The target is a CinA C-terminal domain-containing protein from Pseudomonadota.

Target sequence: MQSVEQVVSFLEKYQLSLVTAESCTGGMMASLLAGVPGCGAVLDRGYVAYSPEAKQQCLGVDPGTIARYGLTSEEVAREMALGALDNSEANVALANTGLAEAEGEMDGLVCFACAMLMDGEPWVVSEHLRFDGERNQVREAAARHGLLQLPYYYERLRQAVAAKLPIEAAGG

Starting minibinder: QIPPGGGLLFEFRHGGRSYAARRLPDTNLQLVVEVDEDDSPTESSEKIREAERDPSLAEVITDEEVQEMLDEAAEEAEAAR

This is the structural model for those sequences.
């Protein structure tokens, strides 16, 4: 079991500075963090980008990616996270793009991505989930999910980065 | 605690090769496909999507086997220091 307070402690422990990039959650990930005393040590900045133009202009999301995969896709979430990382002083980025209320199978679908820089090279993970409930219940659940998953995303990224070595260092 | 919902998509290296992996939802299995070292995150994602449509393009292995690949790669990195 984790809480947002524990996420802040996690970020402090690993000397991580976080940037957020949110669509349907409308800033709730940043807001939940801001509710914890001392969050200023770990939260660099947050982006809220609903429109395709905002995603492109603020976060560098490729319009071709939006055209091919749609706004609610892991591919767009990944580019949002990478763009947020690139346009900030943070070393970890957490992004989401989703449909808190929609018709049919897309209803409650939220895509998440987490990116970090290691030795100047970006690494990213992503997932998608469907959340049940009314629009604001979905938004709240998605914001909490992204934050509470951050230690798991970080651990997977750390393992992936640790596995990468120069050919010379791997002792081929 | 196992996260609910979809499977995590990530990239990693093992044995001098690059891979993308997607955990299959509600299973202990991962779809693993070899990617180019220079592939962008979008290109890696597309290769996973292609493998979801054509399983011959990928291997299906367990979560434990993926973890073993990661552990082996980390041990090799540690020993090389």
């Amino acid at each position: 079991m984790q809480s947002v307070e524990q996420v802040v402690s996690f970020l402090e422990k690993y000397q991580l500075s976080l940037v957020t990039a949110e669509s349907c959650t409308g800033g709730m990930m940043a807001s939940l963090l801001a509710g914890v005393p001392g969050c200023g040590a770990v939260l660099d900045r947050g982006y809220v980008a609903y429109s395709p133009e905002a995603k492109q202009q603020c976060l560098g999301v490729d319009p071709g990616t939006i055209a091919r995969y749609g706004l609610t896709s892991e591919e767009v979430a990944r580019e949002m996270a990478l763009g947020a990382l690139d346009n900030s002083e943070a070393n970890v980025a957490l992004a989401n793009t989703g449909l808190a209320e929609a018709e049919g199978e897309m209803d409650g679908l939220v895509c998440f991505a987490c990116a970090m820089l290691m030795d100047g090279e970006p690494w990213v993970v992503s997932e998608h989930l469907r959340f049940d409930g009314e629009r604001n219940q979905v938004r709240e659940a998605a914001a909490r999910h992204g934050l509470l998953q951050l230690p798991y995303y970080y651990e997977r990224l750390r393992q992936a980065v640790a596995a990468k070595l120069p050919i010379e260092a791997a002792g081929g | 605690q196992i996260p609910p919902g979809g499977g995590l998509l990530f990239e990693f290296r093992h044995g001098g090769r690059s891979y993308a992996a997607r955990r299959l939802p509600d299973t202990n299995l991962q779809l693993v496909v070899e990617v180019d070292e220079d592939d962008s995150p979008t290109e890696s994602s597309e290769k996973i999507r292609e493998a979801e449509r054509d399983p011959s393009l990928a291997e299906v292995i367990t979560d434990e086997e993926v973890q073993e690949m990661l552990d082996e790669a980390a041990e090799e990195a540690e020993a090389a220091r």

Every structure and outcome here is a computed prediction, not a measurement.

What happens to binding when the binder carries L9N, P41W and T42E? Its L9 rests against target R78 and pairs backbones with S126, its P41 touches target V124, and its T42 meets target Y69 and E79.

Predicted binding deteriorates sharply, and the binder has no reliable placement. With three contact sites changed together, no single swap can be blamed. The starting sequence remains the working design.

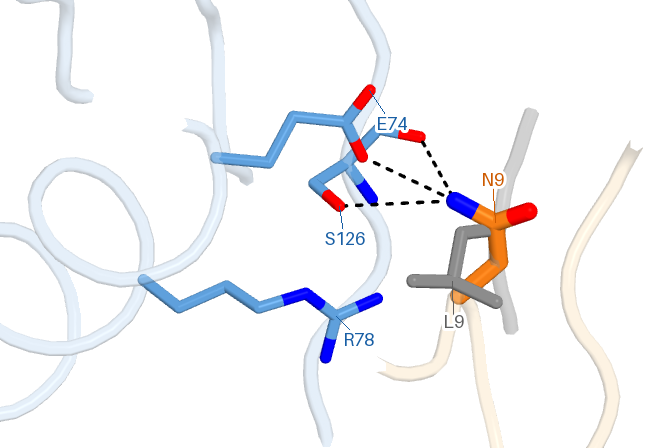
L9N is shown near target E74, R78 and S126, with the old side chain gray, the new one orange and target residues blue. Each close-up shows one of several predicted models, with close polar atoms joined by dashes; the text counts only contacts that most of the models share.

Do L9E and E37D give better affinity than the working design has? Binder L9 lies on target R78, while the binder's loop residue E37 has no steady partner.

No, predicted affinity is much poorer, and both swaps are dropped. A glutamate near an arginine looks attractive, but no dependable complex emerges to support that pairing.

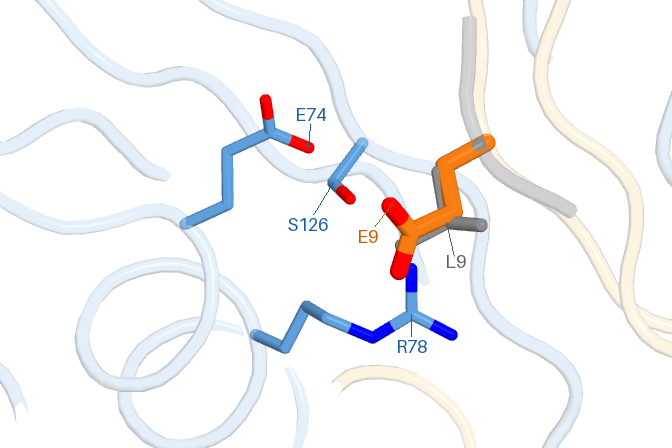
L9E is shown with target E74, R78 and S126.

What does L9E do to affinity when paired with S45Y? Besides the leucine on target R78, this step replaces a serine in the binder's first helix that hydrogen-bonds to target E75.

The pair lowers predicted affinity and is discarded. Binder E9 forms a salt bridge with target R78, and Y45 hydrogen-bonds to target E74. However, the binder shifts, its E11 losing target R78 and its F10 and P41 leaving target V125 and V124. The new contacts probably fail to repay those losses.

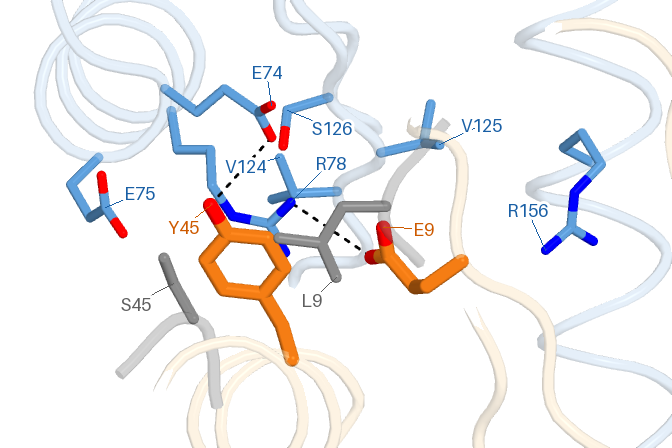
L9E and S45Y appear with target E74, E75, R78 and R156.

Do F10Q, E11L and A74V leave binding unchanged? In the binder's first strand, F10 sits on target V125 and R156, and E11 bridges to target R78. Its A74, in the second helix, grazes target A162 and A163.

No, predicted binding falls steeply, so none stays. The bound arrangement is uncertain, though losing both an aromatic ring and a charge pair is a plausible cause.

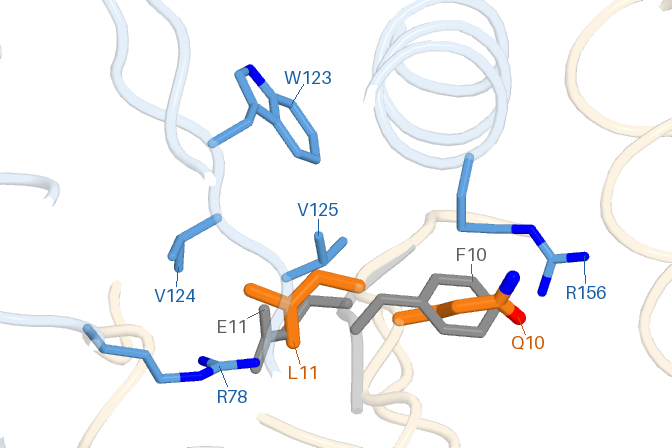
F10Q and E11L are overlaid on the working design's pose, near target R78, V125 and R156.

What is the call on F10L with E37D: keep, cut or indifferent? The binder's F10 ring covers target V125 and R156, while its E37 holds nothing steadily.

Cut, as predicted binding worsens. L10 still touches both target residues and reaches A160, and binder D37 stays free. A flat ring may fit here better than a branched chain, although this step does not isolate that swap.

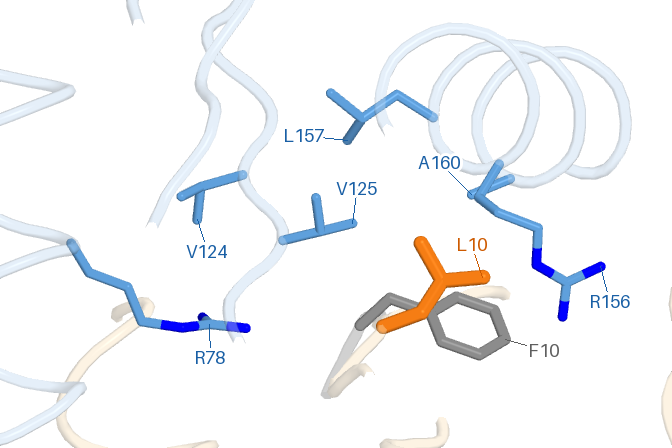
F10L is shown with target V125, R156 and A160.

Do R13Q, P41I and E76L raise binding? Binder R13 lies against target K164, P41 against target V124, and E76 just brushes target L165.

They do, by a large predicted margin, and all three enter the working design. I41 now nestles against target R78, L82 and V124, Q13 and L76 keep the old contacts, and binder A74 settles onto target A162. Isoleucine may fill a greasy patch better, and removing a positive charge beside target K164 may ease repulsion, but the credit cannot be divided.

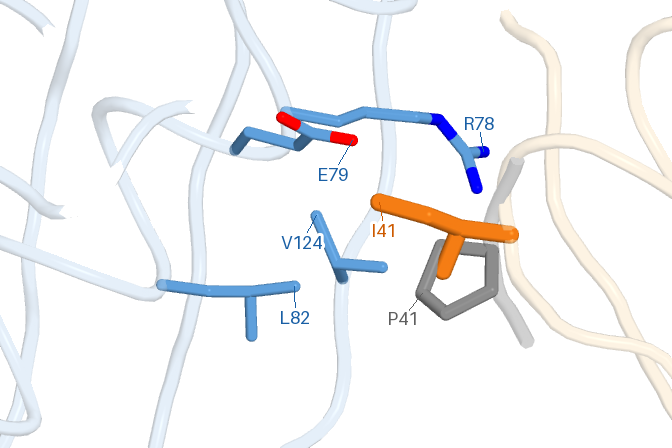
P41I is shown with target R78, E79, L82 and V124.

What happens to binding with L9Y, E11D and R49P? Binder L9 and E11 both engage target R78, while its R49 leans on target Y69 and forms a salt bridge with E75.

Binding is expected to deteriorate badly, and the swaps are left behind. No trustworthy pose is found. Proline could disrupt the first helix as well as remove a charge, and aspartate has less reach than glutamate.

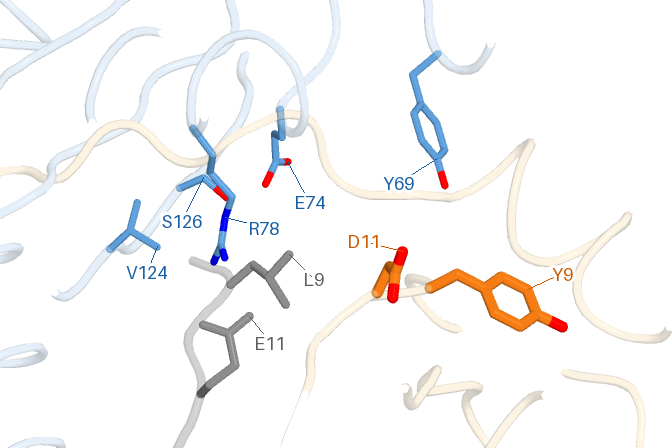
L9Y and E11D are overlaid on the working design's pose, near target E74, R78 and S126.

Do L8F and L9I give better affinity than the working design has? The binder's loop residue L8 touches target V125, Y153 and R156, just before its L9 pairs with target S126.

No, modelled affinity is far poorer, and both leucines stay. The binder's position is unresolved. Both replacements are hydrophobic, which suggests that shape matters here as well as greasiness.

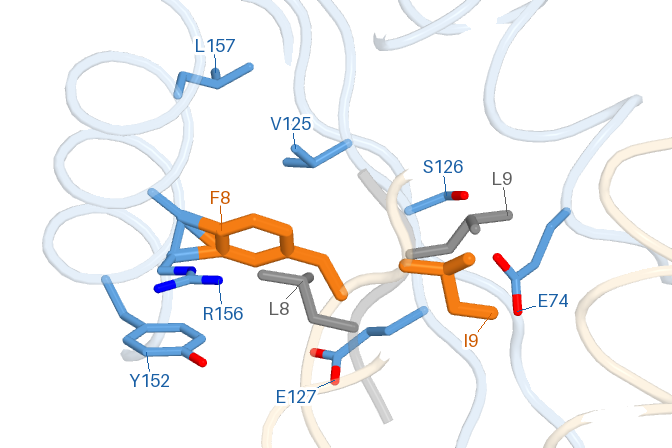
L8F and L9I appear with target V125, S126, Y152 and R156.

What do R22G and R81L do to affinity? R22, in the binder's second strand, pairs with target E74, and its terminal R81 rests on target P166.

They greatly lower predicted affinity and are set aside. There is no credible complex to inspect, but glycine removes the salt-bridging side chain and may also loosen the strand.

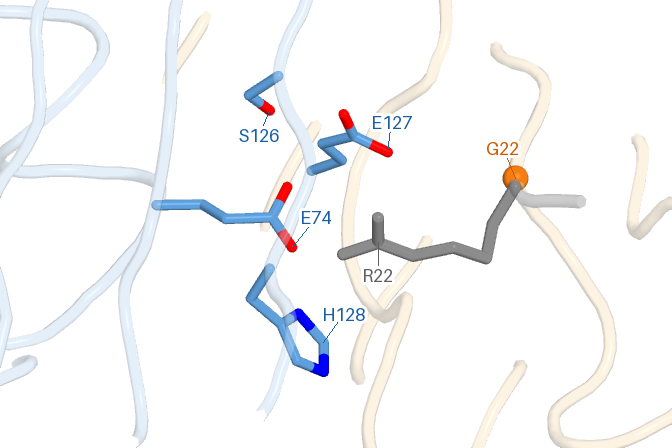
R22G is overlaid on the working design's pose, near target E74 and H128.

Do R49W and A77M leave binding unchanged? Binder R49 holds target Y69 and E75, and its small A77 sits against target L165.

No, computed binding drops a long way, and neither is kept. The docking is uncertain, so a lost charge pair and crowding by the larger side chains are only possible explanations.

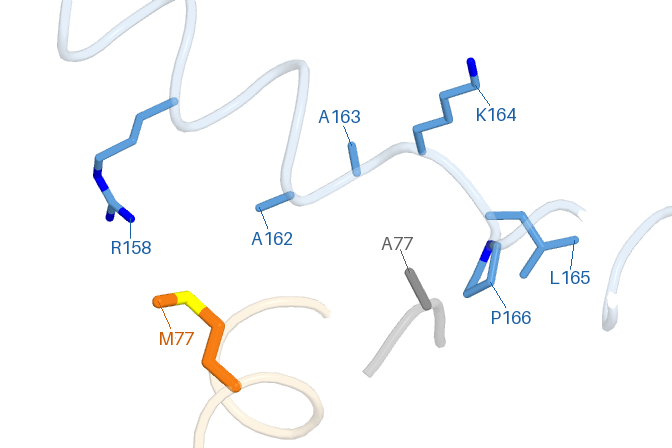
A77M is overlaid on the working design's pose, near target A163, L165 and P166.

Are I2Q, L8Y and R81V a keep, a cut or a matter of indifference? Binder I2 touches target R156, L8 lies among target V125, Y153 and R156, and R81 meets target P166.

They are a cut, with much worse predicted binding and no settled placement. Putting polar groups on two hydrophobic contacts may be costly, though the terminal swap could also contribute.

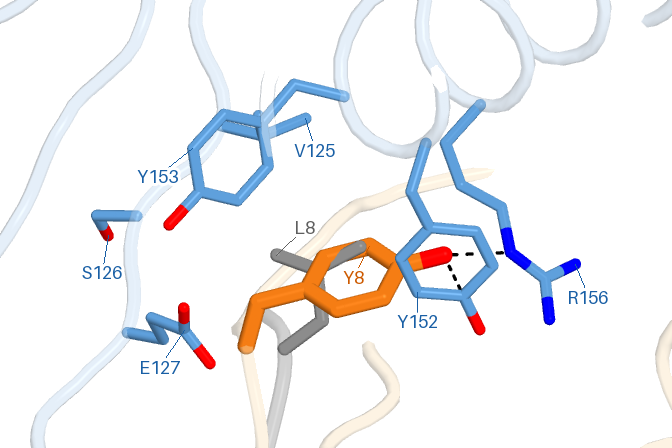
L8Y is shown with target V125, Y152, Y153 and R156.

Do S45Q and R49V raise binding? Binder S45 and R49 sit a helical turn apart and both grip target E75, with the arginine also on target Y69.

They don't; predicted binding is far lower, and the working design stands. The model cannot place this variant with confidence. Valine cannot make the salt bridge, and glutamine may be too long to copy serine's hydrogen bond.

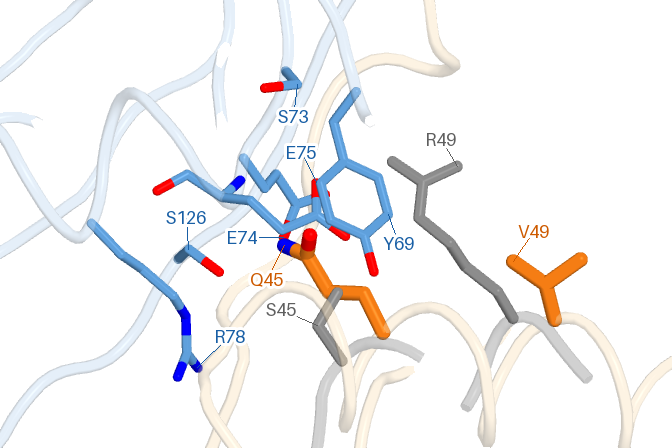
S45Q and R49V are overlaid on the working design's pose, near target Y69 and E75.

What happens when the binder carries L9Y, T42Y and A74W? The outgoing residues rest on target R78, Y69 and A162, respectively.

Predicted binding deteriorates greatly, so all three go. Y9 preserves the backbone pairing, Y42 hydrogen-bonds to target E79, and W74 stays on target A162. Meanwhile target R78 loses binder I41 and ends up near the like-charged binder R22. The added bulk may disturb the fit around that target arginine.

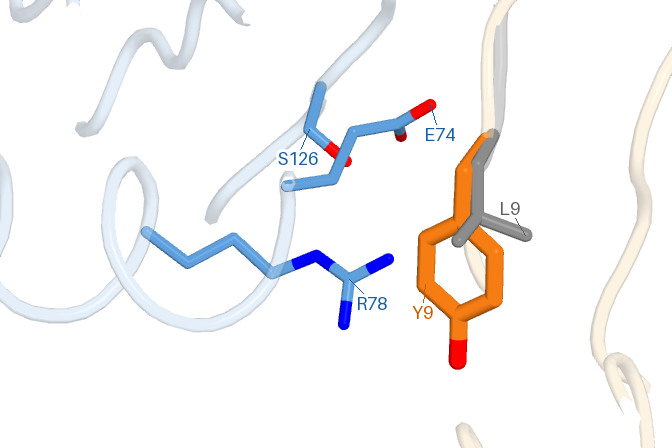
L9Y is shown with target E74, R78 and S126.

Do A74N and R81Q give better affinity than the working design has? Binder A74 touches target A162, and its R81 touches target P166.

No, expected affinity is much poorer, and both are rejected. N74 keeps its contact and adds a hydrogen bond to the backbone of target A163, while Q81 has no lasting partner. The new bond may not offset the lost contact and the cost of stripping water from asparagine.

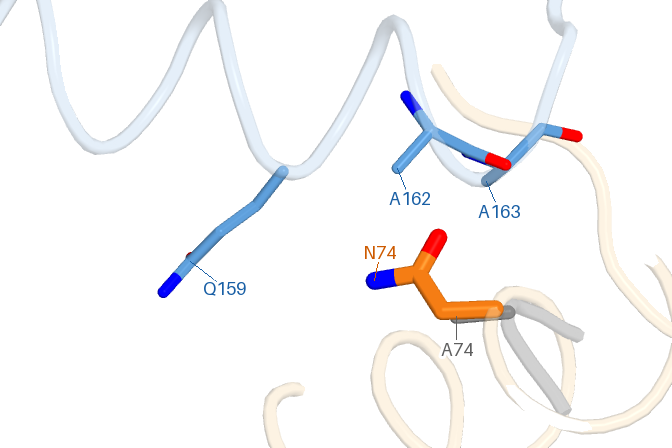
A74N is shown with target Q159, A162 and A163.

What do Q1I and L9W do to affinity? Binder Q1 only skims target Y152, while its L9 lies on target R78 and pairs with S126.

They raise predicted affinity, and both join the working design. W9 retains the backbone hydrogen bonds and spreads across target E74, E75 and R78, whereas I1 makes no steady contact. The broad indole ring, well suited to lying against arginine, is the likelier contributor, though it is not tested alone.

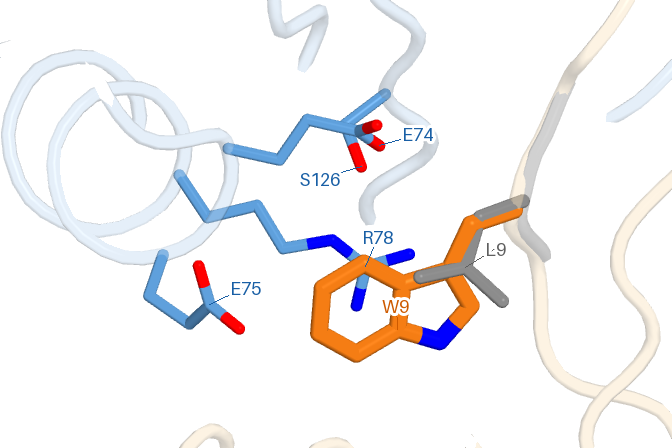
L9W is shown with target E74, E75, R78 and S126.

Do S45L, L70M and A74I leave binding unchanged? Binder S45 hydrogen-bonds to target E75, and its L70 and A74 touch target Q159 and A162.

No, predicted binding goes far down, and none is carried forward. L45 touches target E75 without the hydrogen bond, M70 stays on target Q159, and I74 spans target Q159, A162 and A163. New hydrogen bonds form elsewhere, but binder P3 leaves target Y152. Covering a carboxylate with leucine may outweigh the gains.

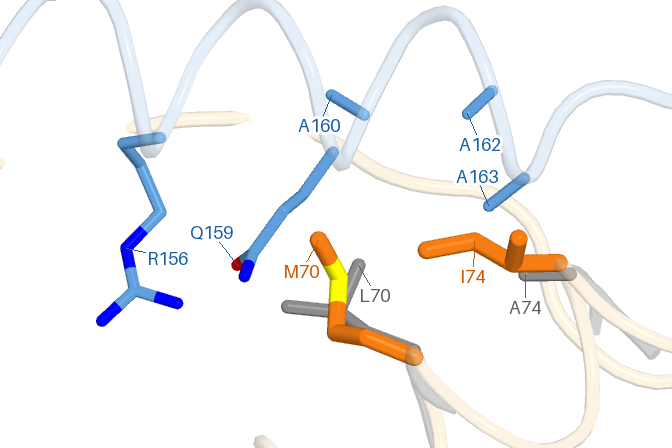
L70M and A74I appear with target Q159, A162 and A163.

What is the call on P3V with L76D: keep, cut or indifferent? The binder's P3 sits on target Y152, and its L76 lightly touches target L165.

Cut, since predicted binding is far worse and the pose is unreliable. Proline may steady its loop, and aspartate is a poor helix former, but no contacts are available to settle the cause.

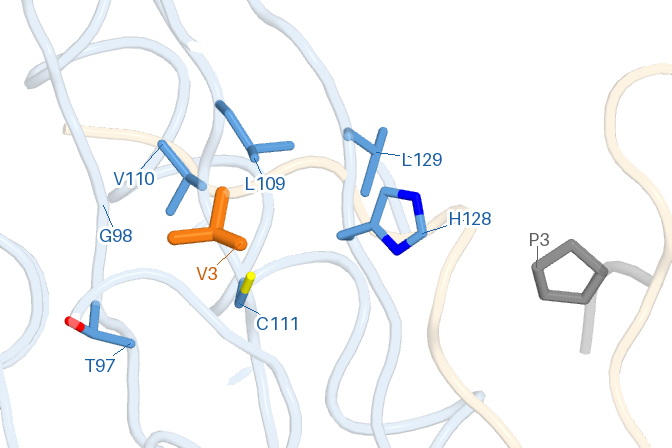
P3V is overlaid on the working design's pose, with target L109, V110 and H128 drawn.

The best design overall carries Q1I, L9W, R13Q, P41I and E76L, and is predicted to bind far better than the start, with a confidently modelled interface.

Final sequence: IIPPGGGLWFEFQHGGRSYAARRLPDTNLQLVVEVDEDDSITESSEKIREAERDPSLAEVITDEEVQEMLDEAAELAEAAR

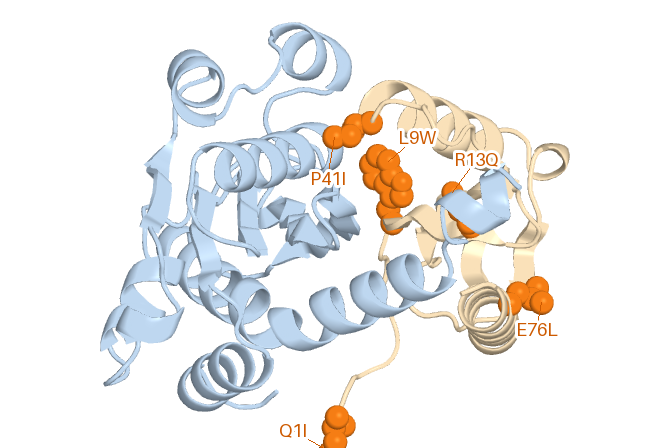
The final complex shows the target in pale blue and the binder in pale orange, with side chains that differ from the start as orange spheres.

The predictions favor a binder whose first strand pairs with the backbone of target S126 and whose side chains surround target R78. On the binder, that means tryptophan at 9, glutamate at 11 and isoleucine at 41, with leucine at 8 and phenylalanine at 10 covering the target patch around V125, Y153 and R156.

Along the target's polar helices, they favor matched partners: binder R22 for target E74, binder S45 and R49 for target E75, and binder E46 for target R68 and Y69. Near the target's C-terminal end, they favor neutral glutamine at binder position 13 and a compact helix face of binder L70, A73, A74 and A77.

Designs fare worse in the predictions when they break those salt bridges, enlarge binder positions 45 or 74, put aromatic rings at 8, or place asparagine or glutamate at 9. Because every step combines swaps, these preferences are inferences, but they point toward adding close packing while preserving the existing polar contacts.